Reading an antibody interface with SufE, edit by edit

The starting design is an antibody Fv that sits across loops, helices and strands of SufE, a cysteine desulfuration protein from Micrococcaceae. All structures and binding outcomes here are computational predictions, and none has been measured.

Target: MHEQERLELLLEFSDNLPEPPERYAGHEDEMEQVIECQTPLFLALEFSDDPDPEVTIIISAPPEAPTTRGFAGVLVEGLSGHSASVILGVPDDMPNQLGLTKALTPLRLRGMTALLGRIKRNITSHQA

Starting design: VH: QVQLQESGPGLVKPSETLSLTCTVSGFSNTKLVVHWVRQAPGKGLEWLGVIDYLGVTPYNTPFTSRLTISVDTSKNQFSLKLSSVTAADTAVYYCARLTGFAFEHWGQGTLVTVSS VL: EIVLTQSPDFQSVTPKEKVTITCRASQSIGTGLHWYQQKPDQSPKLLIKHASTLQSGIPSRFSGSGSGTDFTLTINSLEAEDAATYYCQQNLNGQATFGQGTKLEIK

The predicted pose of the binder on its target:
Amino acid sequence: MHEQERLELLLEFSDNLPEPPERYAGHEDEMEQVIECQTPLFLALEFSDDPDPEVTIIISAPPEAPTTRGFAGVLVEGLSGHSASVILGVPDDMPNQLGLTKALTPLRLRGMTALLGRIKRNITSHQA
Amino acid sequence: QVQLQESGPGLVKPSETLSLTCTVSGFSNTKLVVHWVRQAPGKGLEWLGVIDYLGVTPYNTPFTSRLTISVDTSKNQFSLKLSSVTAADTAVYYCARLTGFAFEHWGQGTLVTVSS
Amino acid sequence: EIVLTQSPDFQSVTPKEKVTITCRASQSIGTGLHWYQQKPDQSPKLLIKHASTLQSGIPSRFSGSGSGTDFTLTINSLEAEDAATYYCQQNLNGQATFGQGTKLEIK
């Protein structure tokens, strides 16, 4: 029951993943590909003009990959719009702590973990 | 405008290592991802692998034991080494980049012939 | 591995005729199929991405359709410069694969 509910929630996050702003349409060369995700997935971050900026997480992922879109959607829903310091405080193994090990293959779980790592790396690079 | 340029020796002896370089220019960001694709004479396109600026390198499965792809980010150069080559490795070698989910940018290709 | 099978392998065609090339995937790839044109001694050139999206600078006589496992590239009113080899390609599962190619020659 709980495993089936987690999978259904993950697929709901896939459906609810925001599309990138229009300015990224056809401009994926301005985004970072996260090749650990297997499926082509592109990441960009936008930052507010503050010492501890608000971070907007932008992801482009193909509709043919609902599981990949789903775990990206979890990260966007949970993290986007929060401050850099809050996002950097999230454990690197947060995907494991959410109990997604039964809804995702080990390879896809590593992809989600790598995506979180890329988000944090981009935040750290921005603040340097 | 994005440009990719392959370079390397045109002739390699059997059992030796094929070594190529892809130099990338015209990008607006430094988080580069480069794919390698080859084409034997008269044959189709074969994807070899990909590398990013962090050195993450998924390979096409048949090549995992012989292929090494590496990056020098200070020079925007991506290298391919294929060990223990035979005549079957004779091909035009391309580096390429995705835009969106498709290969929009290709180098001009460099022919490598494996022959005694 | 997702295998892409093109048909036909070779076709000799008359200018101004309609040409249809098919690509079949061994499993569903949604609309994640892309088409390339390659002329002798040249790099592949992207024509269509995502099954049906025509790329900038590609003549409107080219079109693509399909989803799932069955895809079609169509050239309406073939021109002499369309003599080339055409490839389909996907990269949905982290292993990019290409069809074996379809060579078009002009009579």

Numbering runs sequentially along each chain, without an antibody scheme. Heavy-chain K31 and Y53 meet target E32, while heavy-chain V33, D52, V56 and P58 surround target I35. Heavy-chain F101 rests on target P40, F42, A61 and P62, and the light chain reaches target Q38, T39 and E64. Each round edits the parent, meaning the best design so far.

In round 1, light-chain G32→P is likely to make binding far poorer. The glycine backbone in CDR-L1 hydrogen-bonds to target E64. Proline lacks an amide hydrogen and restricts the backbone, which may disrupt this loop, though the variant cannot be placed reliably.

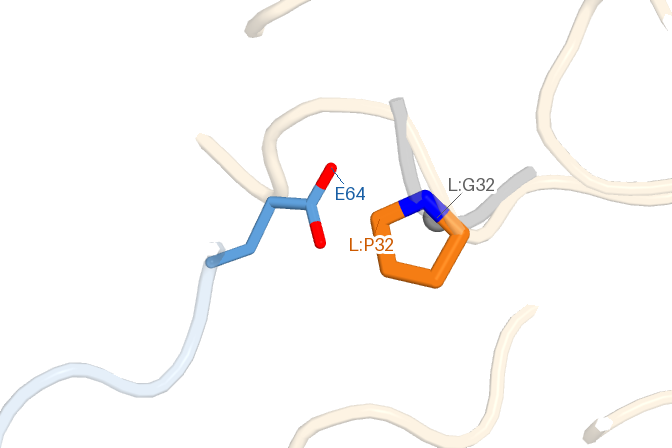
Light-chain G32→P, with the old residue gray, the new one orange and target E64 blue. Only one of the repeated predictions is pictured each time, with dashes for its possible hydrogen bonds; the text goes by what most predictions agree on, which may be fewer bonds.

In round 2, heavy-chain T30→N leaves predicted target engagement comparable to the parent's. Neither residue keeps hold of the target. Heavy-chain S28 gains hydrogen bonds to target D29 while light-chain T31 loses one to target E64, changes that may offset each other. The parent stays.

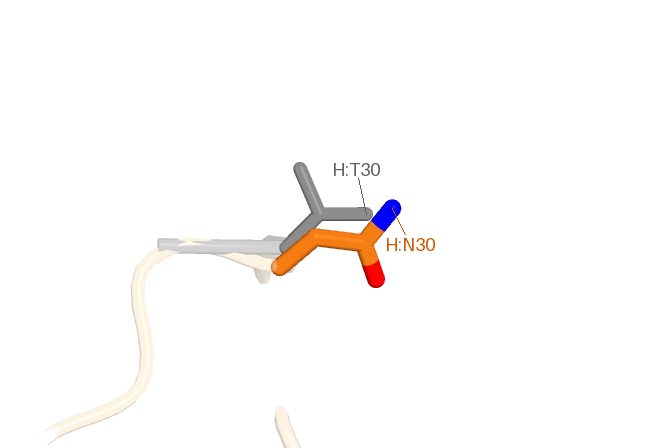
Heavy-chain T30→N, with no target residue close enough to draw.

Once heavy-chain G100→D is made in round 3, the binder is expected to grip far more loosely. This CDR-H3 glycine grazes target E28 and F42, and the variant has no dependable pose. Aspartate probably brings unwelcome bulk and negative charge beside an acid and an aromatic ring.

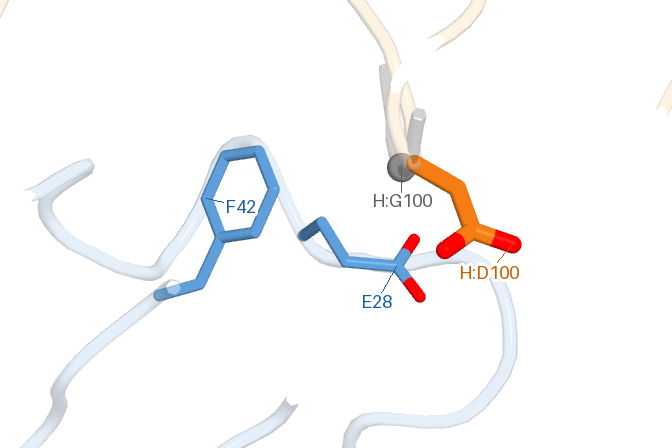
Heavy-chain G100→D, laid onto the parent's pose beside target E28 and F42.

In round 4, heavy-chain V33→S is predicted to help binding. Valine in CDR-H1 lies against target Q33 and I35, whereas serine hydrogen-bonds to that glutamine, whose amide plausibly prefers a polar partner. Heavy-chain V50 now meets target I35 and heavy-chain L98 meets target F42, although heavy-chain K31 loses its salt bridge to target E32. This variant becomes the parent.

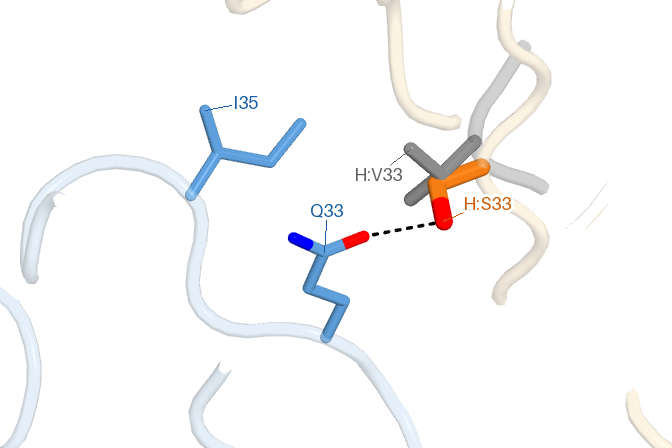
Heavy-chain V33→S beside target Q33 and I35.

If light-chain G30→E is introduced, as in round 5, the computed verdict is little change. Glutamate rests against target E64, which glycine only brushes. Any benefit may be cancelled by bringing two acids together, and the edit is dropped.

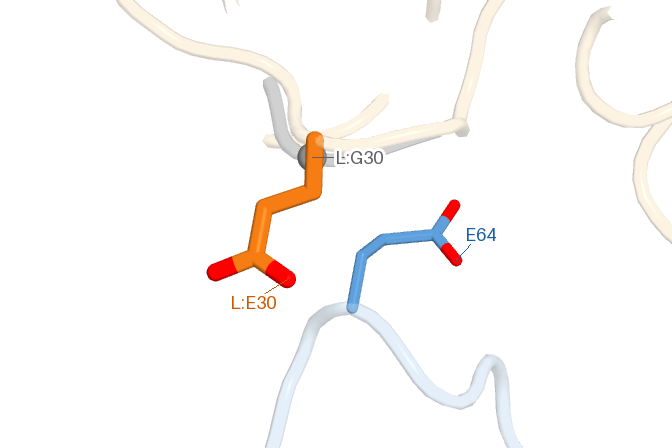
Light-chain G30→E beside target E64.

With heavy-chain P58→H in round 6, binding is likely to be better. Histidine gives up most of proline's contact with target I35, so local packing does not explain the gain. The benefit may be indirect: heavy-chain H35 gains a hydrogen bond to target Q33, and light-chain L92 trades packing against target T39 for a backbone hydrogen bond. The edit is carried forward.

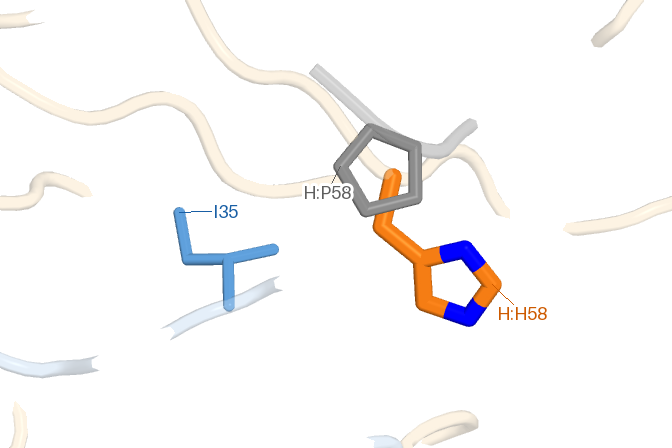
Heavy-chain P58→H beside target I35.

In round 7, light-chain G32→A has little effect on predicted engagement. Glycine by now only skims target E64. Alanine packs against it, and light-chain T31 hydrogen-bonds to it, but light-chain N91 loses contact with target P40. This position seems to tolerate a methyl group more readily than proline's ring. The parent is unchanged.

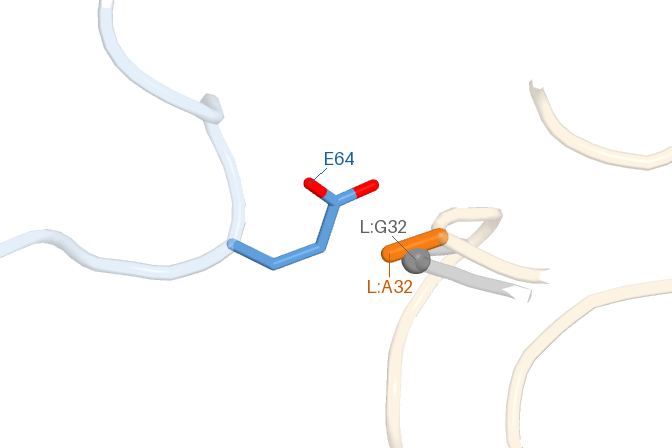
Light-chain G32→A beside target E64.

Once light-chain A96→S is made in round 8, the modelled grip is about as tight as the parent's. Neither CDR-L3 residue has a lasting target contact, so the hydroxyl apparently adds nothing. Light-chain L92 loses its backbone bond to target T39 without evident cost. Alanine stays.

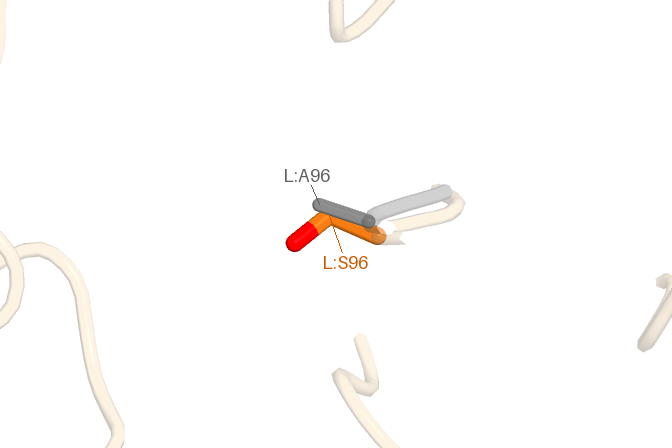
Light-chain A96→S, with no target residue close enough to draw.

In round 9, heavy-chain T99→N helps predicted binding. Threonine in CDR-H3 simply leans on target E28. Asparagine hydrogen-bonds to the backbone of target G26, E28 and D29 and packs against the last, probably because its amide can both donate and accept bonds. Heavy-chain S28 and N29 also gain backbone bonds to target E30, and heavy-chain H105 bonds to target D29. This is the new parent.

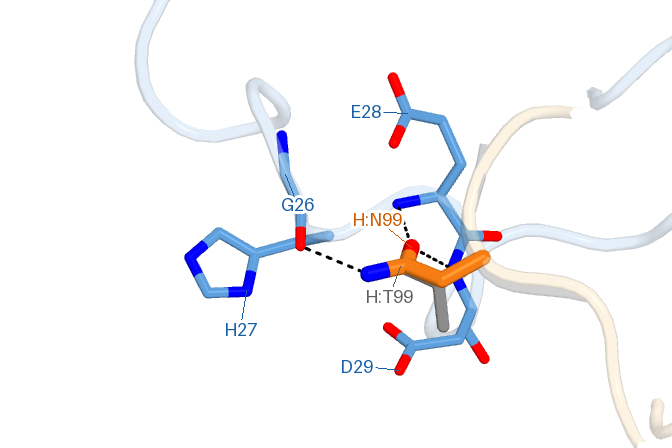
Heavy-chain T99→N beside target G26, H27, E28 and D29.

For heavy-chain D52→L in round 10, the computed verdict is severe impairment. This CDR-H2 aspartate lies against target I35 and forms a salt bridge with target R118. Leucine has a similar shape but no charge, which suggests the bridge matters, although the variant yields no trustworthy pose to inspect.

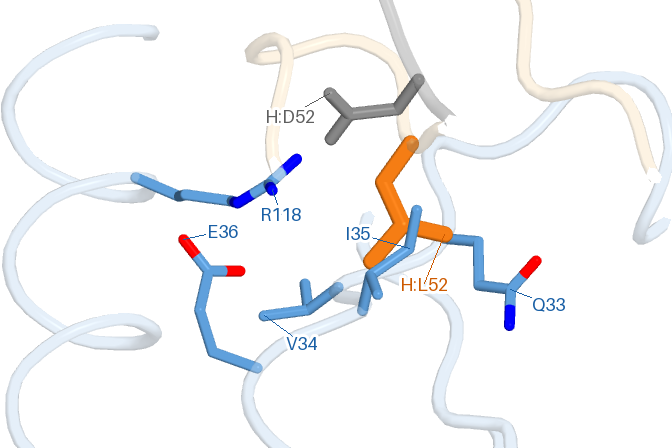
Heavy-chain D52→L, laid onto the parent's pose near target I35, E36 and R118.

If heavy-chain Y53→I is made, as in round 11, binding is likely to be far poorer. Tyrosine both packs against and hydrogen-bonds to target E32. Isoleucine, shorter and without a hydroxyl, holds no stable contact. Heavy-chain S28 and N29 also lose their bonds to target E30, so the damage appears to spread into CDR-H1.

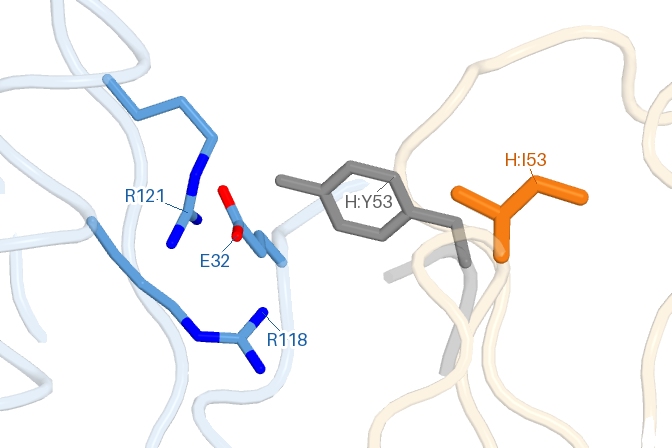
Heavy-chain Y53→I near target E32, R118 and R121.

In round 12, light-chain N93→T leaves modelled engagement much the same. Asparagine brushes target Q38 and R108, and threonine brushes target Q38 and T39. Such glancing contacts probably contribute little, and the edit is set aside.

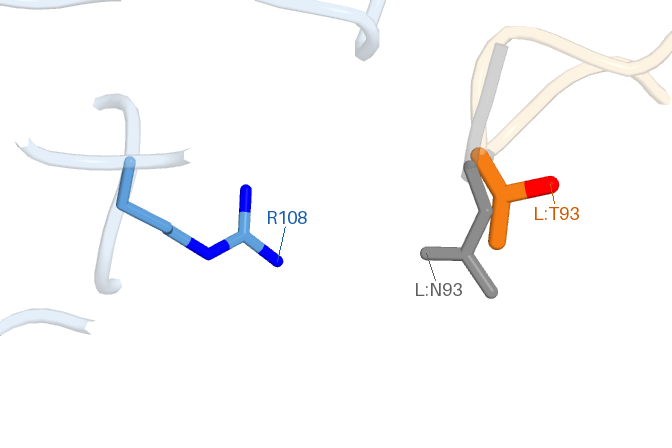
Light-chain N93→T near target R108.

Once heavy-chain S33→V restores the starting residue in round 13, the binder is expected to grip more loosely. Packing against target Q33 and I35 returns, as does the salt bridge from heavy-chain K31 to target E32. However, serine's hydrogen bond to target Q33 disappears, along with the CDR-H1 backbone bonds to target E30. Those bonds appear to be worth more, and serine stays.

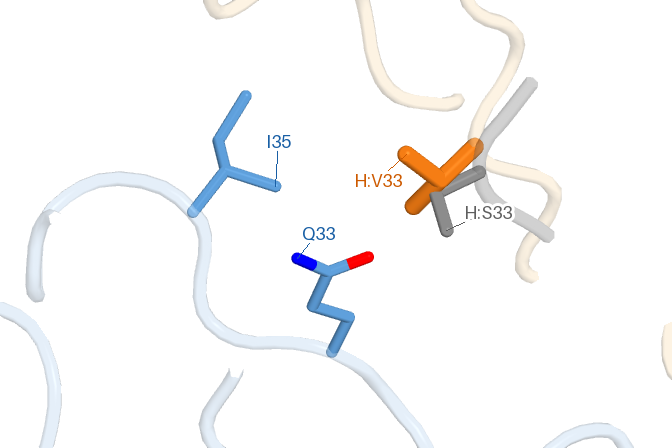
Heavy-chain S33→V beside target Q33 and I35.

In round 14, heavy-chain L54→Y is predicted to hinder binding. Leucine rests on target R121, and tyrosine reaches target R118 as well. Yet heavy-chain Y53 loses its hold on target E32, and heavy-chain H35 its bond to target Q33. The larger ring may make its extra contact at the expense of more useful ones.

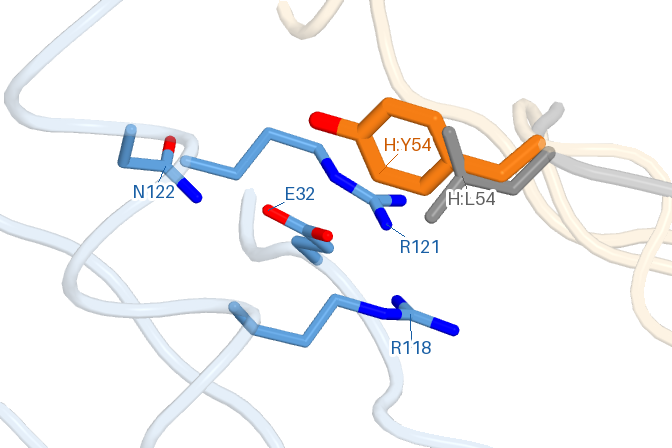
Heavy-chain L54→Y near target E32, R118, R121 and N122.

If light-chain I29→L is introduced, as in round 15, the predicted verdict is essentially no change. Both isomers only graze target E64, and light-chain L92 loses its packing against target A65 with little apparent consequence. The parent stays.

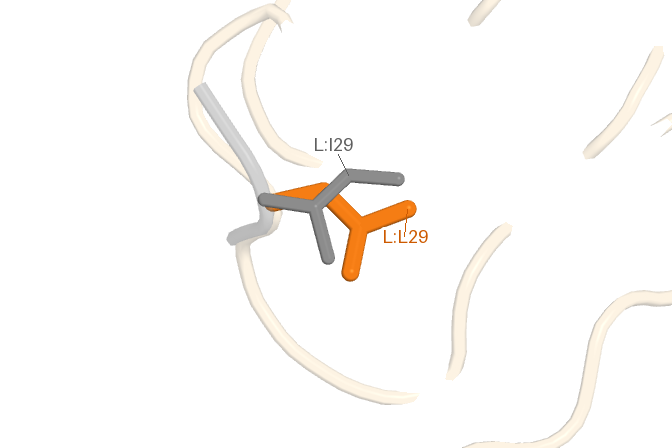
Light-chain I29→L, with no target residue close enough to draw.

With heavy-chain N29→S in round 16, binding is likely to be comparable. Serine preserves the backbone bond and packing with target E30 but lacks asparagine's bond to the backbone of target M31, which therefore seems dispensable. The edit is not kept.

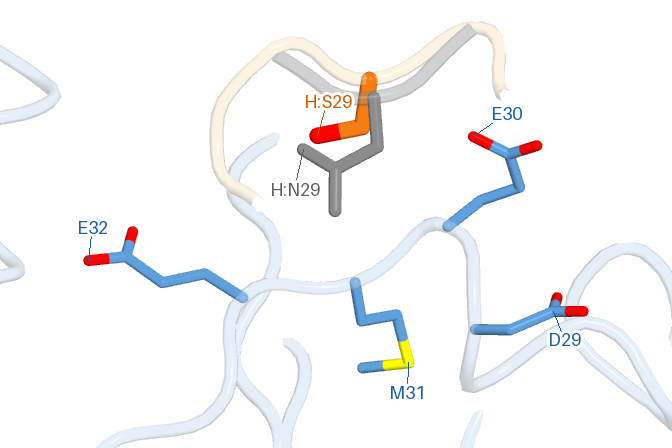
Heavy-chain N29→S beside target D29, E30, M31 and E32.

In round 17, light-chain I29→N leaves computed engagement close to the parent's. Asparagine, like isoleucine and leucine, hardly reaches target E64, suggesting that polarity here matters little to the interface. The parent is retained.

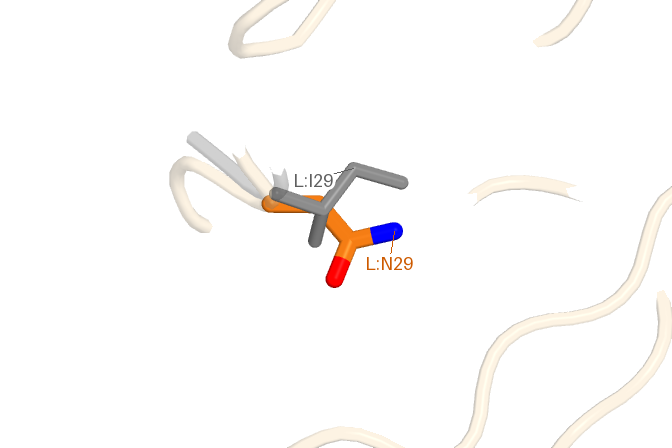
Light-chain I29→N, with no target residue close enough to draw.

The best design overall is the round 9 variant, which combines heavy-chain V33→S, P58→H and T99→N. Its predicted binding is far better than the starting design's, and its interface is modelled with confidence.

Final design: VH: QVQLQESGPGLVKPSETLSLTCTVSGFSNTKLSVHWVRQAPGKGLEWLGVIDYLGVTHYNTPFTSRLTISVDTSKNQFSLKLSSVTAADTAVYYCARLNGFAFEHWGQGTLVTVSS VL: EIVLTQSPDFQSVTPKEKVTITCRASQSIGTGLHWYQQKPDQSPKLLIKHASTLQSGIPSRFSGSGSGTDFTLTINSLEAEDAATYYCQQNLNGQATFGQGTKLEIK

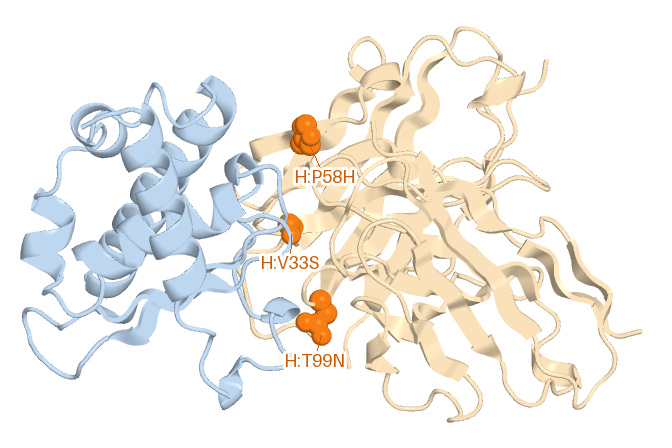
The whole final complex, with the target pale blue, the binder pale orange and side chains that differ from the start as orange spheres.

Against this target, the predictions favor heavy-chain hydrogen-bonding partners along the stretch from target G26 to Q33: an amide at heavy-chain 99 for the target backbone, a small hydroxyl at heavy-chain 33 for target Q33, and tyrosine at heavy-chain 53 for target E32. They also favor aspartate at heavy-chain 52 opposite target R118, leucine over tyrosine at heavy-chain 54, and histidine at heavy-chain 58, which bonds to target Q38 in the final model. Heavy-chain L98 and F101 supply nonpolar cover for target P40 and F42, though neither is tested by an edit.

The models argue against aspartate at heavy-chain 100, proline at light-chain 32, and aliphatic replacements for the polar groups at heavy-chain 33, 52 and 53. The other light-chain edits are tolerated without predicted gain, so the preference is for well-matched polar contacts from the heavy chain over extra packing at the margins.